# Tuning a nanobody against a Mut7-C domain-containing protein

The target is the ubiquitin Mut7-C domain-containing protein from Eubacteriales.

Target sequence: MKITIRFYGPLDKYGSQLGLYQQEIKSDFTLAQLVEQLGVPYSSLGLVVVNSVKRDVGYRLEENDEVKFFPIIAGG

Starting nanobody, numbered sequentially rather than by an antibody scheme: QLQLVESGGGLVQAGGSMRLSCAASRNIRIYTMGWHRQAPGKQRELVAKLNKYGTIYADSVKGRFTISRDNTKNTVYLQMNSLKVEDTAVYYCAASNAGDDDLYWGQGTQVTVSS

The predicted pose of the binder on its target:
Amino acid sequence: MKITIRFYGPLDKYGSQLGLYQQEIKSDFTLAQLVEQLGVPYSSLGLVVVNSVKRDVGYRLEENDEVKFFPIIAGG
Amino acid sequence: QLQLVESGGGLVQAGGSMRLSCAASRNIRIYTMGWHRQAPGKQRELVAKLNKYGTIYADSVKGRFTISRDNTKNTVYLQMNSLKVEDTAVYYCAASNAGDDDLYWGQGTQVTVSS
Repeated sequence: MKITIRFYGPLDKYGSQLGLYQQEIKSDFTLAQLVEQLGVPYSSLGLVVVNSVKRDVGYRLEENDEVKFFPIIAGG
Repeated sequence: QLQLVESGGGLVQAGGSMRLSCAASRNIRIYTMGWHRQAPGKQRELVAKLNKYGTIYADSVKGRFTISRDNTKNTVYLQMNSLKVEDTAVYYCAASNAGDDDLYWGQGTQVTVSS
């Protein structure tokens, strides 16, 4: 199935620094598996939004999902 | 610390082929390995990633580039076919995984595609 991926802020070092990727993934894939496939550290991941809805990493991806990865906001 | 060293870059004519290598100082089985590139005056972009779940390619290289690895040699490859002038960039090897927050980069290797 095909999805669209976007990284925000410092997370763009794991993908395009200019934003949007269209990716082919296995059907029946979760956000957790996508995070692992992309190599994005859970410790750096603040929020995942799918089609304008916040989702946790157990969410099952669907055809044409737009997945946006936001960093944690570090207070340091 | 994981060290990454790229090699195999150089000058090639458009339509040609080139293979990049990235030698790792340690076992790479746990990492998502990747190639990124940065053309002059542009931001660095993802080219390809590989781990146990498979491969990811940027649309601009899909069908022309292949990422692969040899875990016994701790080495990742990027086979580049049907090269275009637009592929001219410094290519960087990268390694990360979801279980820690370390991101490792190589020094880069220049690929120049002439018309």

All structures and binding outcomes here are computed predictions, not laboratory measurements.

## Trial 1

In the binder's CDR3 loop, Asn97 changes to Tyr and Asp100 to Trp. The starting design has no reliable placement on the target, so their original contacts are unknown. The predicted interface is less stable, and the start remains the incumbent. The variant cannot be placed either, leaving no structural explanation.

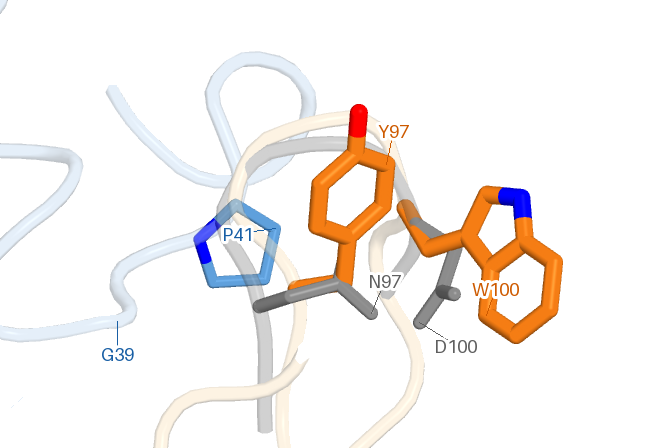
Asn97 to Tyr and Asp100 to Trp, with old side chains gray, new ones orange, and target Gly39 and Pro41 blue. These views use one predicted model apiece and draw its polar contacts as dashes; a bond that most other predictions lack is treated as absent in the text.

## Trial 2

Ala98 changes to Pro and Asp100 to Leu, again in CDR3 with no known contacts. With these mutations, the binder is predicted to bind far better, and it becomes the incumbent.

A defined pose appears, with Pro98 against target Val35, Glu36, Gly39, Val40 and Tyr42, while Leu100 makes no consistent contact. Proline may stiffen the loop, or replacing the charged aspartate may help it settle. This trial cannot separate the two.

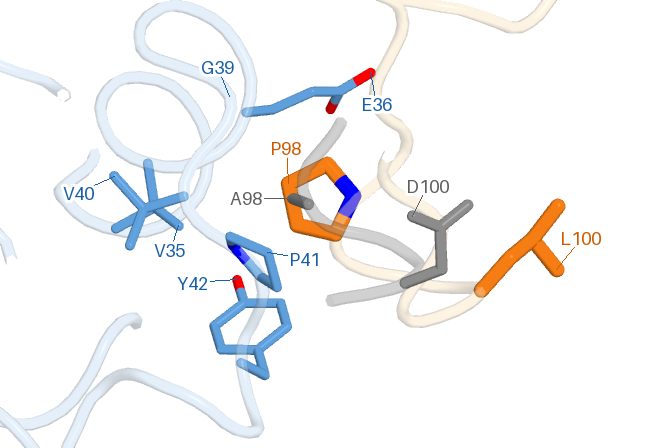
Ala98 to Pro and Asp100 to Leu, with target Val35, Glu36 and Gly39 through Tyr42.

## Trial 3

Ala58, a CDR2 residue grazing target Ser16, changes to Gln. Pro98, on the patch around target Val35 and Tyr42, changes to Thr. The result is a weaker predicted hit than the incumbent.

Gln58 brushes target Tyr21. Thr98 hydrogen-bonds to the backbone of target Val40 and Tyr42 but leaves Val35, and contacts shift elsewhere too. A polar side chain may suit this largely nonpolar patch poorly, though Gln58 could share the blame.

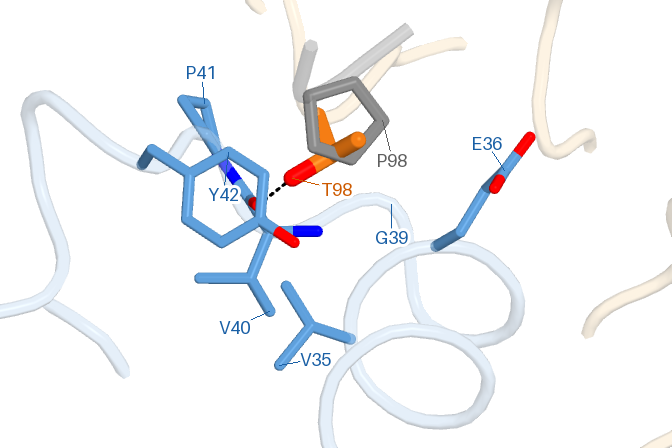
Pro98 to Thr, with target Val35, Val40 and Tyr42.

## Trial 4

Ala58, beside target Ser16, changes to Arg. In CDR3, Ser96, which hydrogen-bonds to the backbone of target Gly39, changes to Lys. The modelled interface is far less stable, with no dependable pose. A long, charged lysine plausibly cannot fit where serine approaches the target backbone, although the arginine may also interfere.

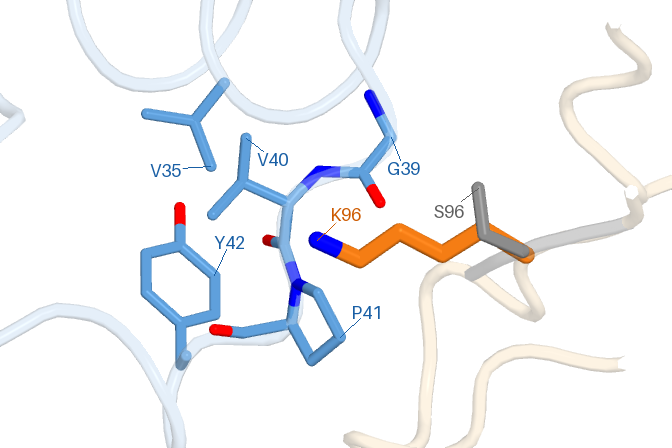
Ser96 to Lys, overlaid on the earlier pose, with target Gly39, Val40 and Pro41.

## Trial 5

Thr32 in CDR1 changes to Ser, and Tyr57 in CDR2 to Thr. Thr32 hydrogen-bonds to the backbone of target Glu36 and rests on Gln37, while Tyr57 skims target Gln23. The binder is now expected to bind far worse, and its placement becomes uncertain. Serine keeps the hydroxyl, so the loss may reflect threonine's missing methyl group or tyrosine's missing ring.

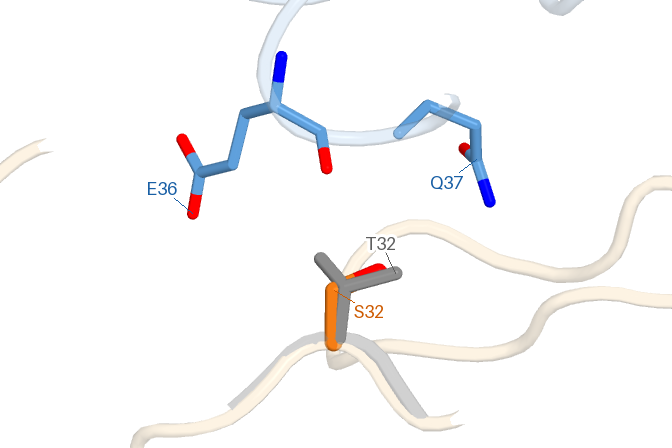
Thr32 to Ser, overlaid on the earlier pose, with target Glu36 and Gln37.

## Trial 6

Lys52 in CDR2, lightly touching target Glu36, changes to Tyr. Asp101 in CDR3, which hydrogen-bonds to target Ser43 and the backbone of Tyr42 and Ser43, changes to Thr. This is a far weaker predicted hit, without a clear pose. A carboxylate can accept several hydrogen bonds at once, which threonine probably cannot match. Losing the lysine's charge may add to the cost.

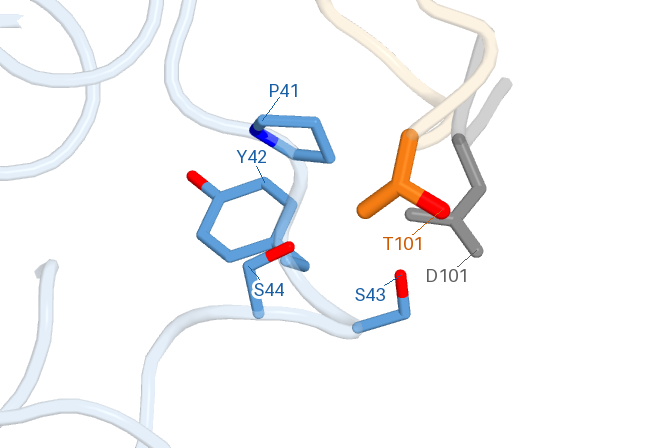
Asp101 to Thr, overlaid on the earlier pose, with target Tyr42 and Ser43.

## Trial 7

In CDR2, Tyr53 changes to Ile and Ala58 to His. Tyr53 lies against target Phe29, Gln33 and Glu36, while Ala58 just reaches target Ser16. The computed interface is far less stable, and no trustworthy pose remains. Branched isoleucine may be a poor substitute for a flat ring beside Phe29, but His58 could also contribute.

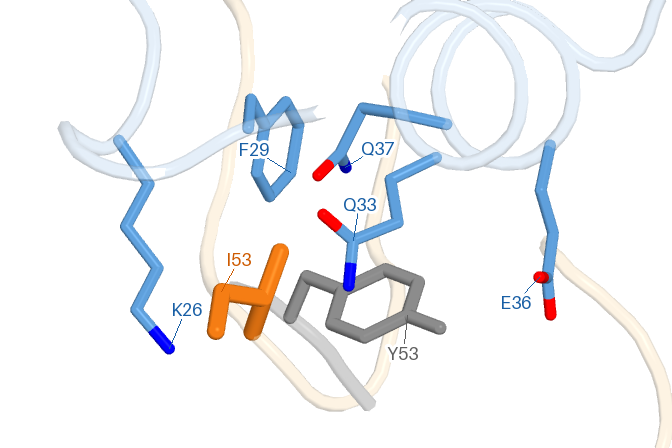
Tyr53 to Ile, overlaid on the earlier pose, with target Phe29, Gln33 and Glu36.

## Trial 8

Tyr57, at the edge of target Gln23, changes to Phe. Ser96, bonded to target Gly39, changes to Thr. Predicted binding is far worse, and the binder has no settled position. Both mutations are conservative, suggesting either that position 96 has no room for an extra methyl group or that the Tyr57 hydroxyl matters more than its contacts imply.

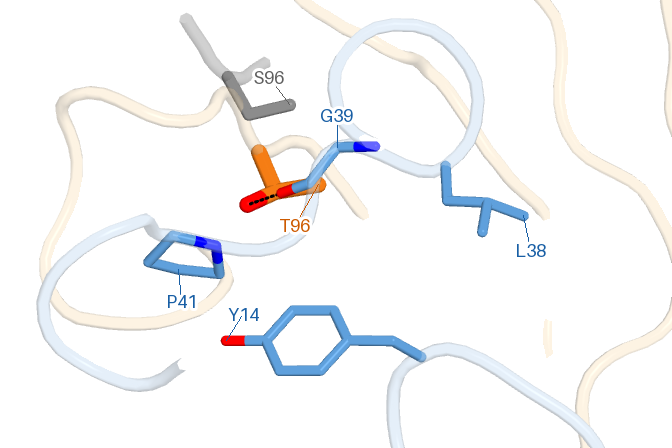
Ser96 to Thr, with target Tyr14, Leu38 and Gly39.

## Trial 9

In CDR2, Thr55 changes to Met and Ile56 to Val. Thr55 grazes target Gln37, whereas Ile56 nestles against target Gln23, Gln37 and Leu38. The variant is a far weaker predicted hit and cannot be placed reliably. Valine, one carbon smaller, may loosen that packing, or methionine may disturb the loop.

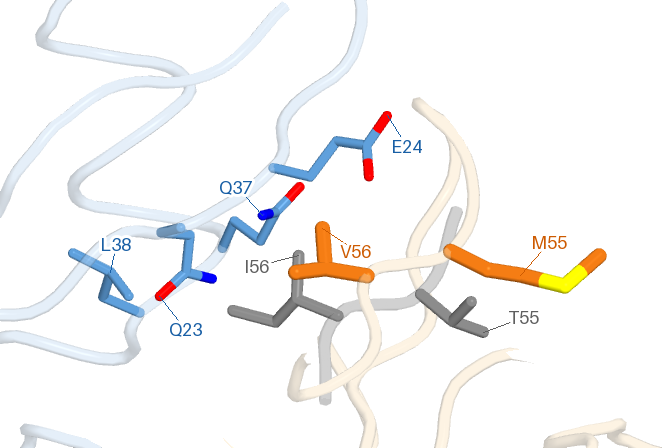
Thr55 to Met and Ile56 to Val, with target Gln23, Gln37 and Leu38.

## Trial 10

Tyr53, on target Phe29, Gln33 and Glu36, changes to Phe. Leu103, a CDR3 residue resting on target Pro41, changes to Lys. The predicted interface is far less stable, its geometry unresolved. The ring survives at 53, so the likely costs are its lost hydroxyl, a charge placed against nonpolar proline, or both.

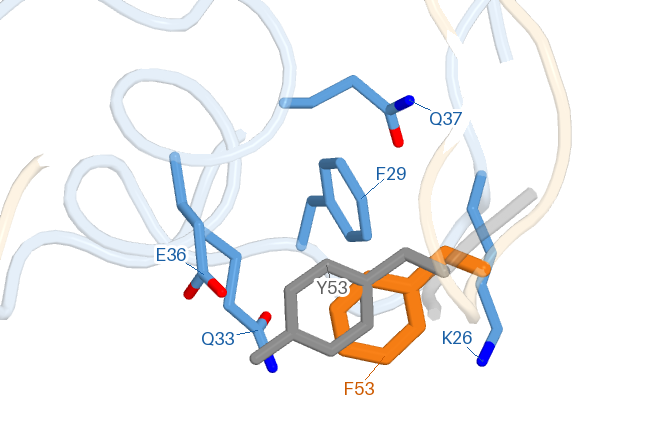
Tyr53 to Phe, overlaid on the earlier pose, with target Phe29, Gln33 and Glu36.

## Trial 11

Thr32 changes to Val and Ser96 to Pro. They hydrogen-bond to the target backbone at Glu36 and Gly39, respectively. With both replaced, the binder is expected to bind far worse, and no convincing pose emerges. Neither new side chain has a hydroxyl, so both bonds are presumably lost, and proline may also distort CDR3.

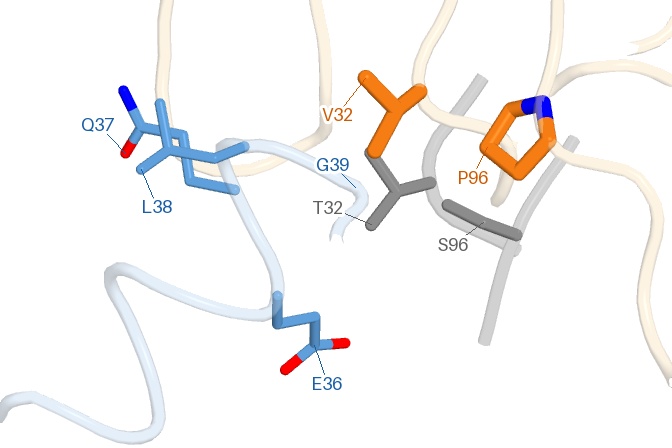
Thr32 to Val and Ser96 to Pro, with target Glu36 through Gly39.

## Trial 12

Gly54 in CDR2, whose backbone hydrogen-bonds to target Gln37, changes to Ser. Gly99 in CDR3, just touching target Tyr42, changes to Asp. This makes a far weaker predicted hit, of uncertain orientation. The CDR2 turn may need glycine's backbone freedom, or Asp99 may be repelled by target Glu36.

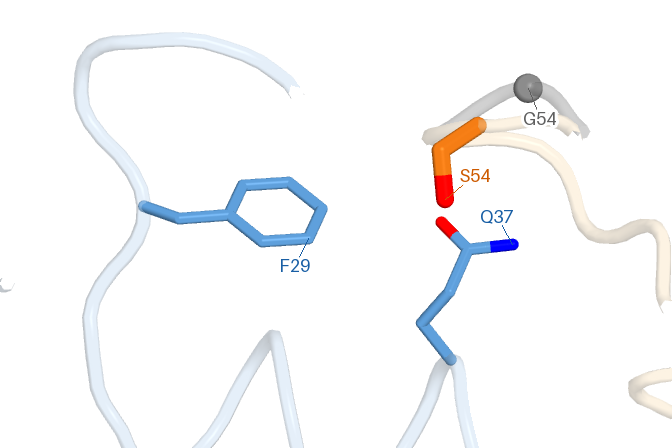
Gly54 to Ser, overlaid on the earlier pose, with target Phe29 and Gln37.

## Trial 13

Leu50 in CDR2, in marginal contact with target Gln37, changes to Ile. Tyr53, against target Phe29, Gln33 and Glu36, changes to His. The modelled interface is less stable.

Ile50 stays marginal, and several framework contacts rearrange. His53 still meets target Phe29 and hydrogen-bonds to Glu36 and, through its own backbone, Lys26, but it no longer packs against Gln33 or Glu36. The new bonds may not repay the smaller ring's lost coverage.

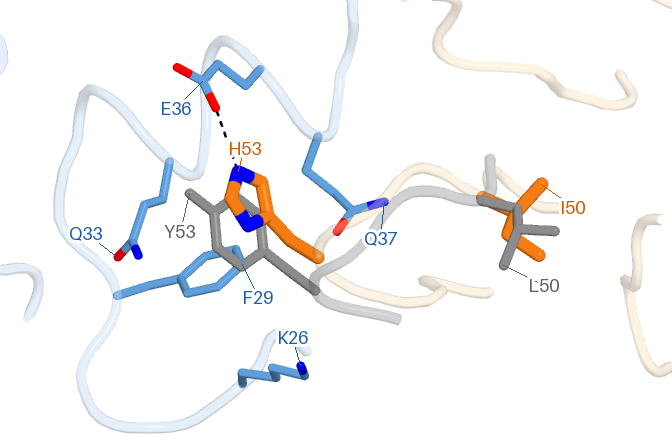
Leu50 to Ile and Tyr53 to His, with target Lys26, Phe29, Gln33 and Glu36.

## Trial 14

Leu50, near target Gln37, again changes to Ile, while Pro98, on the target's Val35 and Tyr42 patch, changes to Val. The binder is predicted to bind better, and both mutations join the incumbent.

Val98 keeps the packing against target Val35, Glu36 and Tyr42 and adds a backbone-to-backbone hydrogen bond with Tyr42. Unlike proline, valine has a backbone NH to donate, and unlike threonine it is nonpolar, a combination that may explain the gain. Ile50 still only grazes Gln37 but could act indirectly. Elsewhere, binder His36 moves from target Lys13 to Gly15.

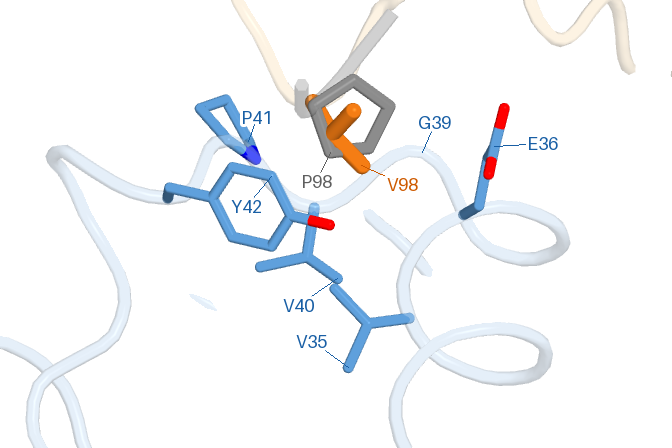
Pro98 to Val, with target Val35, Glu36 and Tyr42.

## Trial 15

Thr32, bonded to the backbone of target Glu36 and now resting on Gly39, changes to Asn. Leu100, brushing target Pro41 and Ser43, changes to Met. The result is a far weaker predicted hit, with no firm pose. Asparagine's amide may have the wrong reach to replace threonine's hydroxyl, though methionine's effect is not isolated.

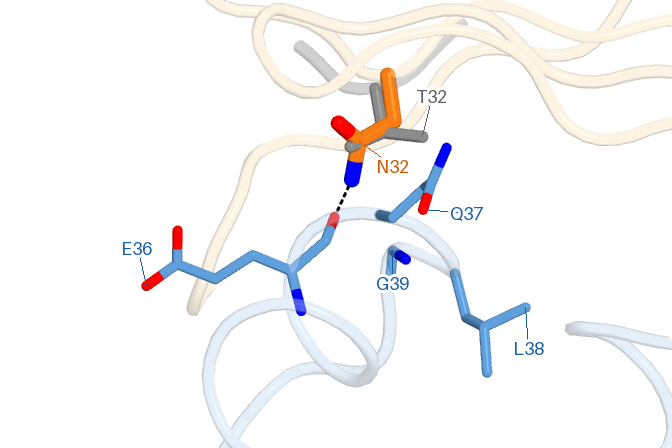
Thr32 to Asn, with target Glu36 through Gly39.

## Trial 16

Val98, against target Val35, Glu36 and Tyr42, changes to Ala. Gly99, now without a lasting contact, changes to Tyr. The predicted interface is more stable, and this variant becomes the incumbent.

Ala98 retains valine's packing partners and backbone bond. Tyr99 lies against target Glu36 and Tyr42 and hydrogen-bonds to Glu36. That added surface is the likely benefit, perhaps with alanine making room. Since the start also has Ala98, proline is evidently not required for a defined pose.

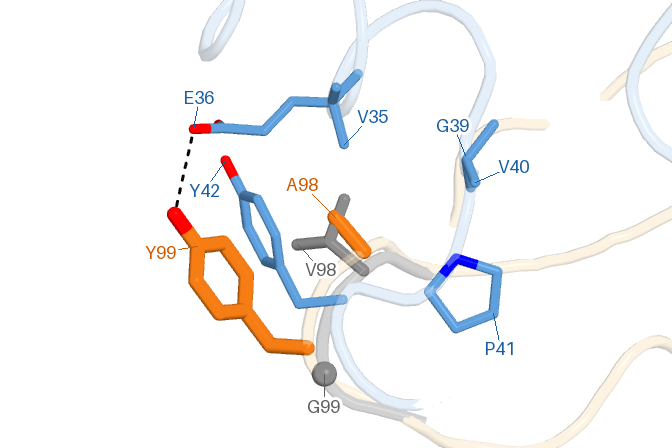
Val98 to Ala and Gly99 to Tyr, with target Val35, Glu36 and Tyr42.

## What this target wants from a binder

The best design comes from trial 16 and differs from the start by Leu50 to Ile, Gly99 to Tyr and Asp100 to Leu. It is predicted to bind far better than the start, with moderate confidence in the modelled interface.

Final sequence: QLQLVESGGGLVQAGGSMRLSCAASRNIRIYTMGWHRQAPGKQRELVAKINKYGTIYADSVKGRFTISRDNTKNTVYLQMNSLKVEDTAVYYCAASNAYLDDLYWGQGTQVTVSS

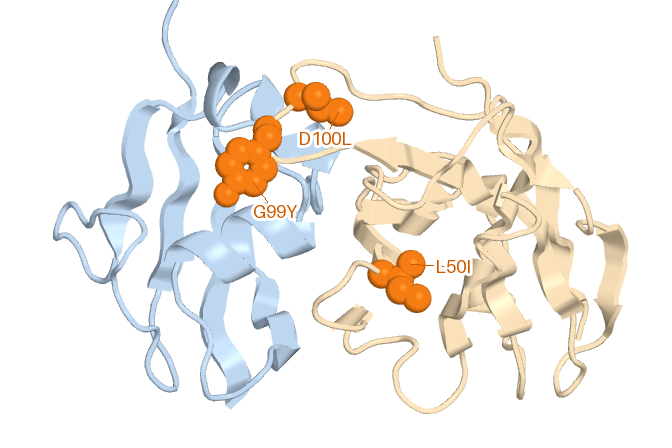
The final complex, with the target pale blue, the binder pale orange and side chains that differ from the start as orange spheres.

The predictions favor a binder that grips the target from Val35 to Ser43, often by its backbone. Because mutations come in pairs, each positional preference is an inference.

Small hydroxyl side chains, Thr32 and Ser96, suit the target backbone at Glu36 and Gly39, while Asp101 supplies an acceptor for target Ser43. Binder Tyr53 and Tyr99 both hydrogen-bond to target Glu36 while covering Phe29 and Tyr42, respectively, and binder Lys52 forms a salt bridge with that glutamate. Position 98 does best with a compact nonpolar residue that has a free backbone NH. Binder Asn51, Gly54 and Ile56 surround target Gln37, and nonpolar Leu103 meets target Lys13 and Tyr14. Binder framework residues 36 and 43 to 46, untested here, engage target Gly15 through Leu18. Ile50 and Leu100 are worth retaining, although direct contacts do not explain their role.

The predictions disfavor variants that alter Thr32, Tyr53 or Ser96, even conservatively, or that enlarge Ala58. On thinner evidence, they also argue against replacing Gly54 or Asp101, shortening Ile56, or placing a charge at 99 or 103.